Side-chain changes in a minibinder against a bacterial ArsR-type protein

The starting design was a helical minibinder of 88 residues that sat with its first two helices against a bacterial HTH arsR-type domain-containing protein. All structures, and the effect of every change on binding, were computed rather than measured.

Target sequence: MFVQRAMEHLYEDDALELAEIFHLLGDASRLRIVYACLAGPVSAGVLASGLGLSPSLVSHHLRLLKAARILASERRGRQIFYSALDDHIRDMLRDMVIHIKEDHGEDTV

Starting binder sequence: PSPQDIDDVEQLFEMVRAFIEEDDPPTPAEIQNLGIAYFSVEDLLSPDQQRRLLAIIGMYFNGEASKEELLRRLEALAEDWRETVRRQ

In silico complex, binder last:
């Protein structure tokens, strides 16, 4: 007797939530902001100056990333610091960077 | 406003309080952080609340009022904002 292998399912609610996360990460400026926060807390001012982005653009992106639970914030006096909410986004993004730098089977001669 | 929106507005108020209370001159990075925090919640403040907050910040940078007066104005503004949220 042999058993037909069932396909893997992603439930619709999970697909919608993941799609929103990928939609937010599908912006180069937002992606650079998230990546800059992966190693530890970064202030909003350092993000703006280090990435060459205006304060209004940085504030917009950070608000979206916090609402999507990709980043967390903590206030320390006159500054707010942003960090990755957990390791899962970090691991995914670092793996995707490795992926884009590797040529998996389409080498040029 | 969402619970995160409320937290973000309260963080801005506490940041402004920290500017007023701390004796050290603010650094360029701290000034930029204040601007970013303001822009992140600007649409959650009424035009009058925006004007009052910007006035407090301006008086702080221009040295136009005592710490006590600025903190009094800030707390009044924060209470006014919280009342707005409670009525919604």
């Amino acid at each position: 007797m042999f058993v037909q292998r069932a396909m893997e399912h992603l439930y619709e609610d999970d697909a919608l939530e993941l799609a929103e996360i990928f939609h937010l990460l599908g912006d180069a400026s937002r992606l650079r902001i998230v990546y800059a926060c992966l190693a530890g807390p970064v202030s909003a001012g350092v993000l703006a100056s280090g990435l060459g982005l205006s304060p209004s653009l940085v504030s917009h992106h950070l608000r979206l990333l916090k609402a999507a639970r990709i980043l967390a914030s903590e206030r320390r006096g006159r500054q707010i610091f942003y960090s990755a909410l957990d390791d899962h986004i970090r691991d995914m993004l670092r793996d995707m960077v490795i992926h884009i730098k590797e040529d998996h089977g389409e080498d040029t001669v | 406003p969402s619970p995160q929106d409320i937290d973000d507005v309260e963080q801005l108020f506490e940041m402004v309080r920290a500017f007023i209370e701390e004796d050290d001159p603010p650094t360029p990075a701290e000034i930029q952080n204040l601007g970013i925090a303001y822009f992140s919640v600007e649409d959650l403040l009424s035009p009058d609340q925006q004007r009052r907050l910007l006035a407090i910040i301006g008086m702080y940078f221009n040295g136009e009022a005592s710490k006590e007066e600025l903190l009094r104005r800030l707390e009044a503004l924060a209470e006014d904002w919280r009342e707005t949220v409670r009525r919604q």

On binder helix 1, D5 and D8 formed salt bridges with target R63 and K66, while M15 lay across target R78, Q79 and I80. On helix 2, N33 hydrogen-bonded to the backbone of target A44, and I36 rested against target A44, P55 and S59. Binder F19, E22, D24, E30 and Y60 gathered around R78, in a loop of the target. Each mutant was compared with the parent sequence, meaning the best design up to that point.

1. A18->D, in helix 1, left predicted binding about the same. Aspartate kept alanine's contact with target G77 and added a salt bridge to R75, but the extra charge pair brought no evident benefit, and alanine stayed.

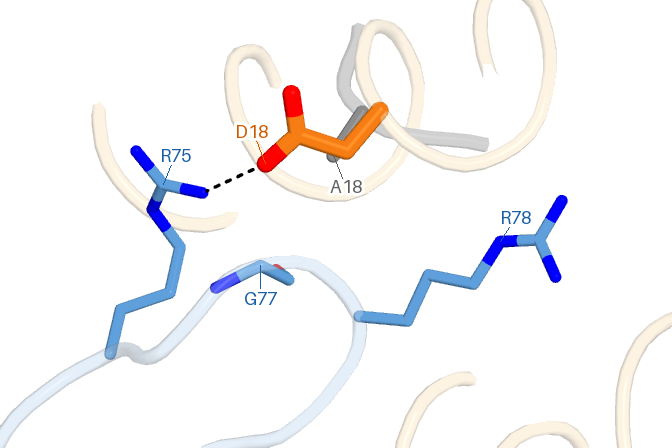
A18->D near target R75, G77 and R78, with the old side chain gray, the new one orange and target residues blue. These views use one predicted model apiece and draw its polar contacts as dashes; the text follows the consensus of the predictions, so the two can differ.

2. M15->D, in helix 1, gave a predicted loss. Methionine had covered target R78, Q79 and I80, whereas the mutant could not be placed reliably. A short, charged side chain probably could not replace that broad packing.

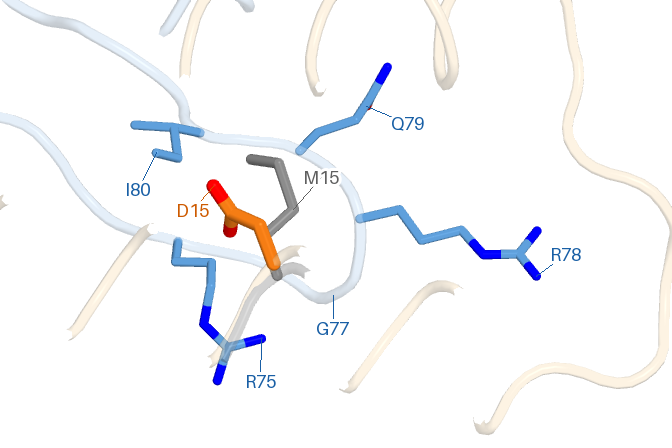
M15->D laid onto the parent's pose, beside target R78, Q79 and I80.

3. For A29->Q, in helix 2, the predicted effect was neutral. Alanine only grazed target Q79, and the longer glutamine reached G45 instead. That contact seemed to add little, and the change was not kept.

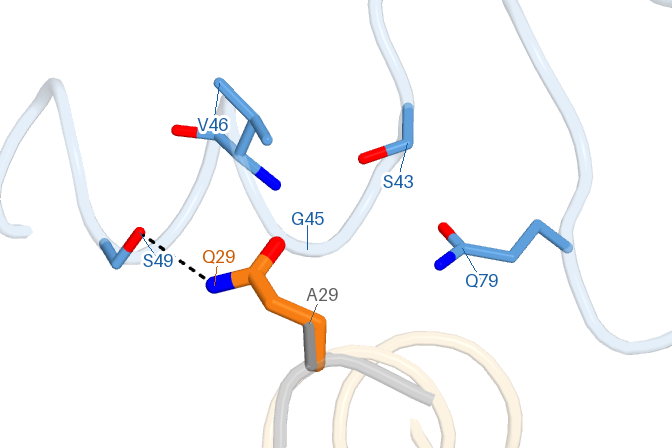
A29->Q with target S43, G45 and Q79.

4. The helix 2 mutant N33->L was expected to be a weaker binder. Asparagine had hydrogen-bonded to the backbone of target A44, which a leucine side chain cannot do. No dependable complex emerged, but leaving that backbone without a polar partner was a plausible cost.

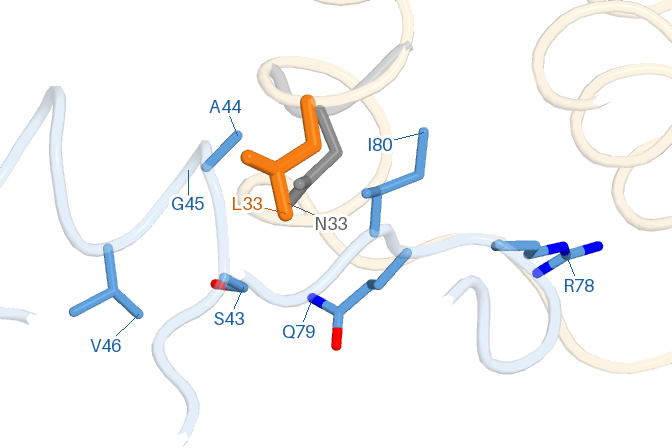
N33->L laid onto the parent's pose, near target A44, G45 and Q79.

5. Q11->A, in helix 1, made little predicted difference. Glutamine only brushed target K66, S73, R75 and I80, and alanine still skimmed the last two. There was apparently little to lose in this setting, and glutamine remained.

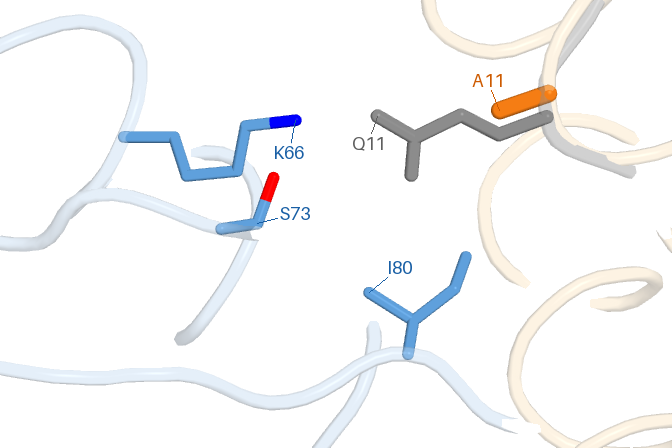
Q11->A with target K66, S73 and I80.

6. F39->L + S40->E, both in helix 2, produced a predicted gain and became the parent sequence. Leucine lay against target P55 as well as S56, which phenylalanine had contacted. Serine had met target S59 and R63; glutamate packed against R63, formed a salt bridge with K66 and hydrogen-bonded to Y82. An aliphatic group suits a proline ring and an acid suits a basic patch, but neither change was tested alone.

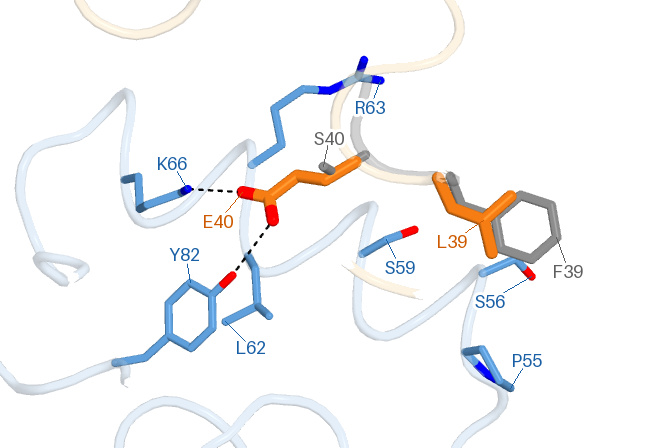
F39->L + S40->E with target P55, S56, R63, K66 and Y82.

7. M15->E + L39->V, spanning helices 1 and 2, brought a large predicted loss. The mutant had no trustworthy binding geometry. Glutamate put a charge where methionine had packed against target R78 to I80, and valine shortened the side chain facing target P55 and S56. The aspartate result cast suspicion on position 15, though both changes may have contributed.

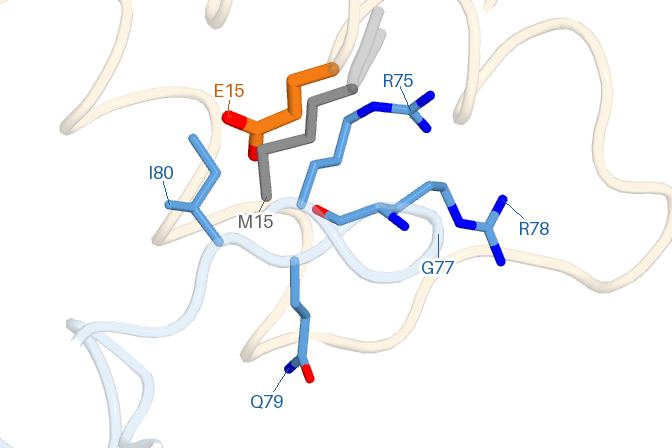
M15->E with target R75, R78, Q79 and I80.

8. With F19->Y, in helix 1, predicted binding held steady. The ring still lay against target R78, and tyrosine hydrogen-bonded to that residue's backbone. Binder P25 gained a hydrogen bond to R78 while E22 and Y60 lost theirs, so the effects may have cancelled. Phenylalanine was retained.

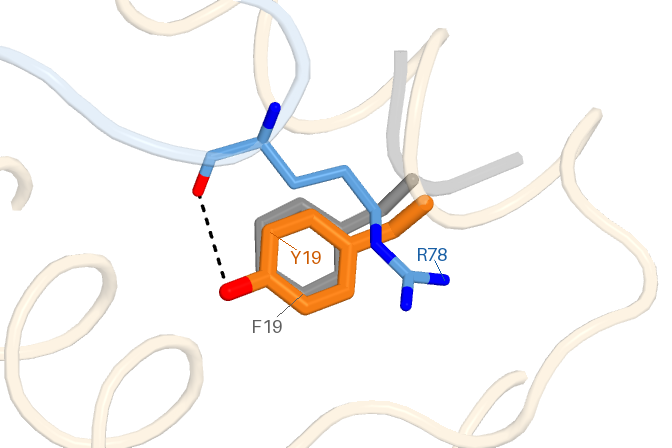
F19->Y beside target R78.

9. The predicted effect of Q11->H + Q32->H, in helices 1 and 2, was strongly negative. In the current parent sequence, Q11 hydrogen-bonded to target S73 and the backbone of R75, and Q32 lay against target G45. The stiffer histidine rings may have fitted poorly, but the mutant's placement was uncertain and neither change could be singled out.

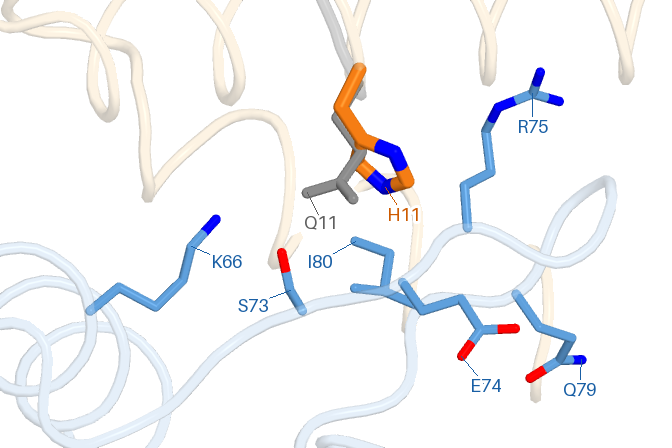
Q11->H with target S73, R75 and I80.

10. E30->D + I36->E, both in helix 2, was expected to give a much weaker binder, and no convincing complex was found. Shortening E30 may have strained its salt bridge with target R78, while replacing I36 put a carboxylate against the largely nonpolar patch around target A44 and P55. Either could have caused the loss.

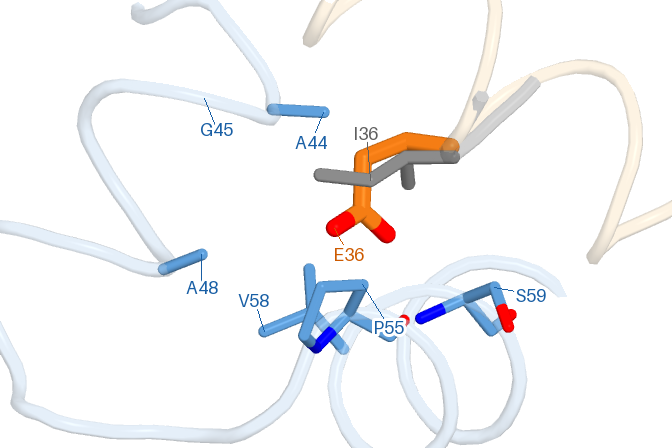
I36->E laid onto the parent's pose, near target A44, P55 and S59.

11. N33->D, in helix 2, gave a large predicted gain and was carried forward. In the parent sequence, asparagine now hydrogen-bonded to the backbone of target G45. Aspartate kept that bond and added one to target Q79. Backbone NH groups at the start of a helix welcome a carboxylate, which may explain why so similar a shape did so much better here.

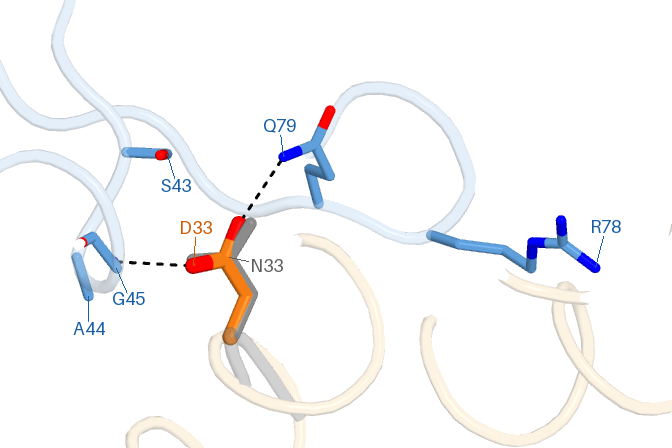
N33->D with target A44, G45 and Q79.

12. D33->T, at the same site, led to a large predicted loss. Threonine kept hydrogen bonds to target G45 and Q79 and added packing against A44, Q79 and I80, although binder Q11 lost its bond to target S73. Together with the asparagine and leucine results, this suggested that negative charge mattered more here than added contact.

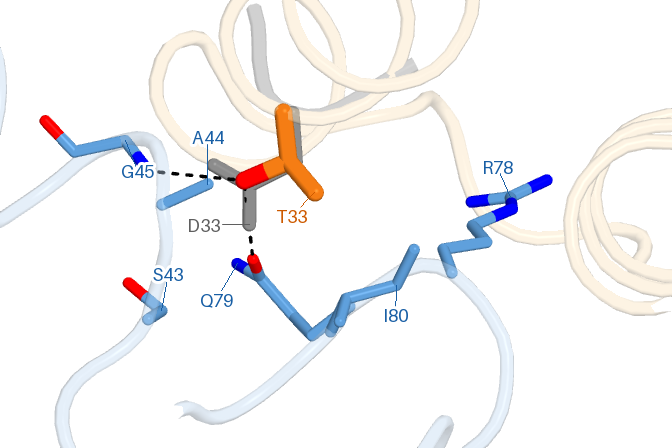
D33->T with target A44, G45, Q79 and I80.

13. For F19->L, in helix 1, the predicted effect was negative. Both side chains packed against target R78, so the contacts alone explained little. A flat aromatic ring may support arginine better than a branched aliphatic group does.

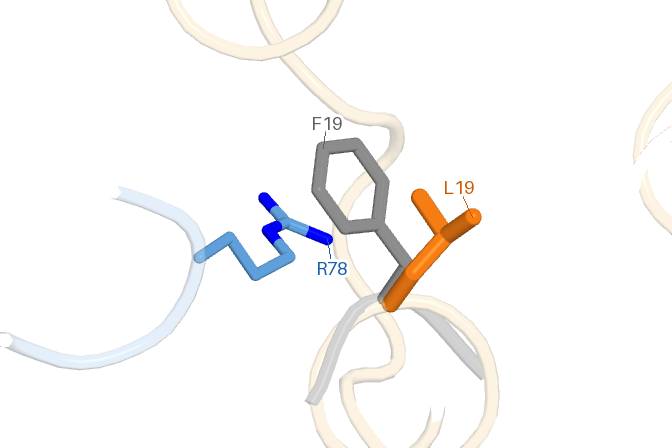
F19->L beside target R78.

14. The helix 1 mutant M15->Y was expected to be a far weaker binder. Tyrosine kept methionine's partners, reached target R75 and hydrogen-bonded to the backbone of R78. However, binder Q11 and E14 lost their packing against R75, and binder A18 lost target G77. The bulky ring perhaps made its contacts at its neighbours' expense.

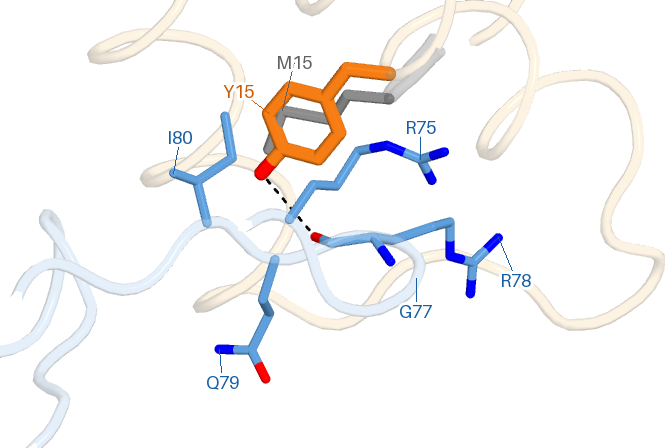
M15->Y with target R75, G77, R78, Q79 and I80.

15. F19->M, in helix 1, resulted in a predicted loss. Methionine hardly reached target R78, against which phenylalanine had rested. As with leucine, hydrophobic character without a ring seemed insufficient.

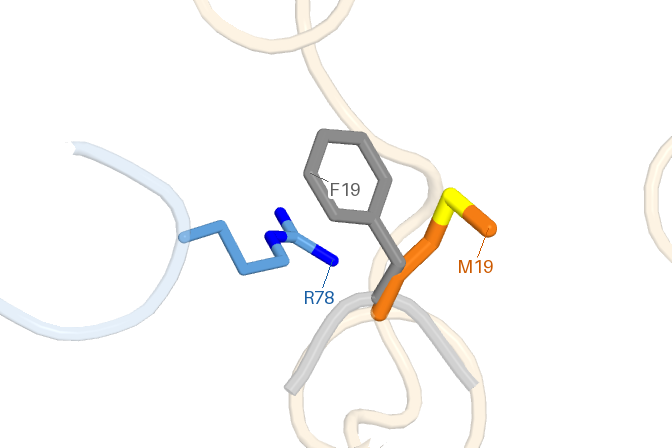
F19->M beside target R78.

16. L39->M, in helix 2, had no appreciable predicted effect. Methionine met target P55 and S56 just as leucine had, suggesting that either nonpolar chain could cover this surface. Leucine stayed.

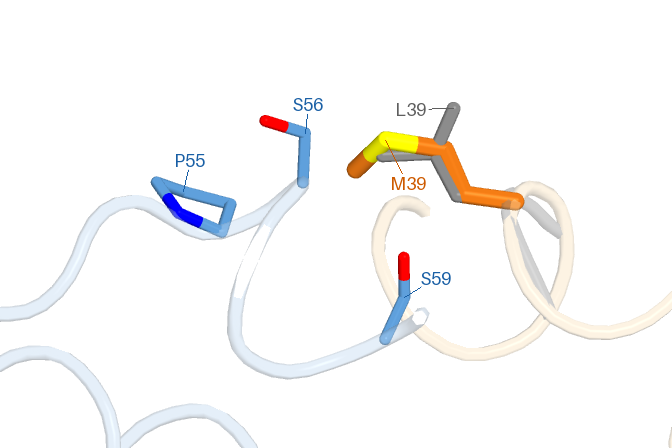
L39->M with target P55, S56 and S59.

17. The predicted effect of D8->S, in helix 1, was positive, and the change was kept. A hydrogen bond replaced the salt bridge to target K66. Binder Q4 gained contact with K66, and binder Q11 traded packing on target R75 and I80 for a bond to the backbone of S73. With binder E40 already paired to K66, a second acid nearby may have been redundant or repulsive.

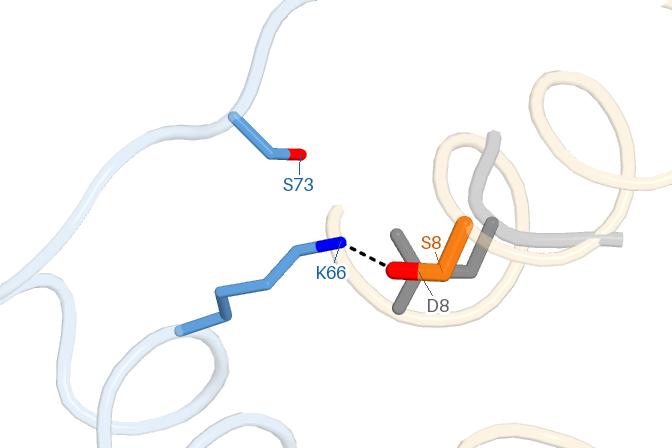
D8->S with target K66 and S73.

The best design overall carried D8->S + N33->D + F39->L + S40->E and was expected to be a much stronger binder than the starting design.

Final binder sequence: PSPQDIDSVEQLFEMVRAFIEEDDPPTPAEIQDLGIAYLEVEDLLSPDQQRRLLAIIGMYFNGEASKEELLRRLEALAEDWRETVRRQ

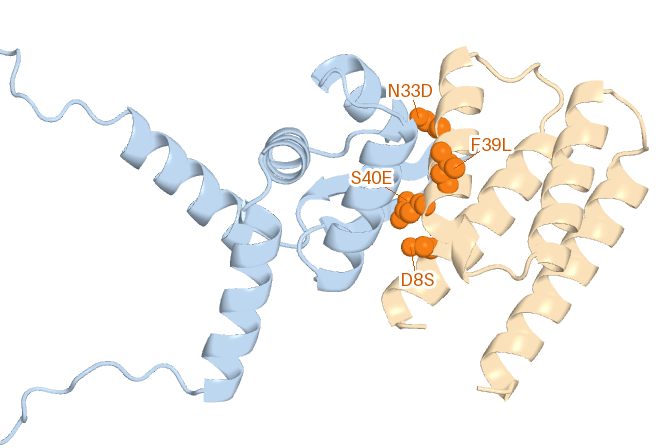
The final complex, with the target pale blue, the binder pale orange and the side chains that differ from the start as orange spheres.

Against this target, the predictions favored aspartate at binder position 33, facing the backbone of target G45 and also bonding to Q79. Around target R78 they favored a flexible, nonpolar methionine at position 15 and an aromatic ring, phenylalanine or tyrosine, at 19. Near target K66 they preferred a small, neutral serine at 8 once glutamate occupied 40. That glutamate was supported only jointly with leucine at 39, where methionine served about equally well against target P55 and S56.

The predictions disfavored an acid or a bulky tyrosine at binder position 15, leucine or methionine at 19, and leucine or threonine at 33. They also argued for keeping binder Q11, E30, Q32 and I36, although those losses came only from paired changes, and Q11 tolerated alanine in the starting design. Extra contacts at 18 and 29 brought no predicted gain, so matching each side chain's charge and shape to its site appeared more useful than simply touching more of the target.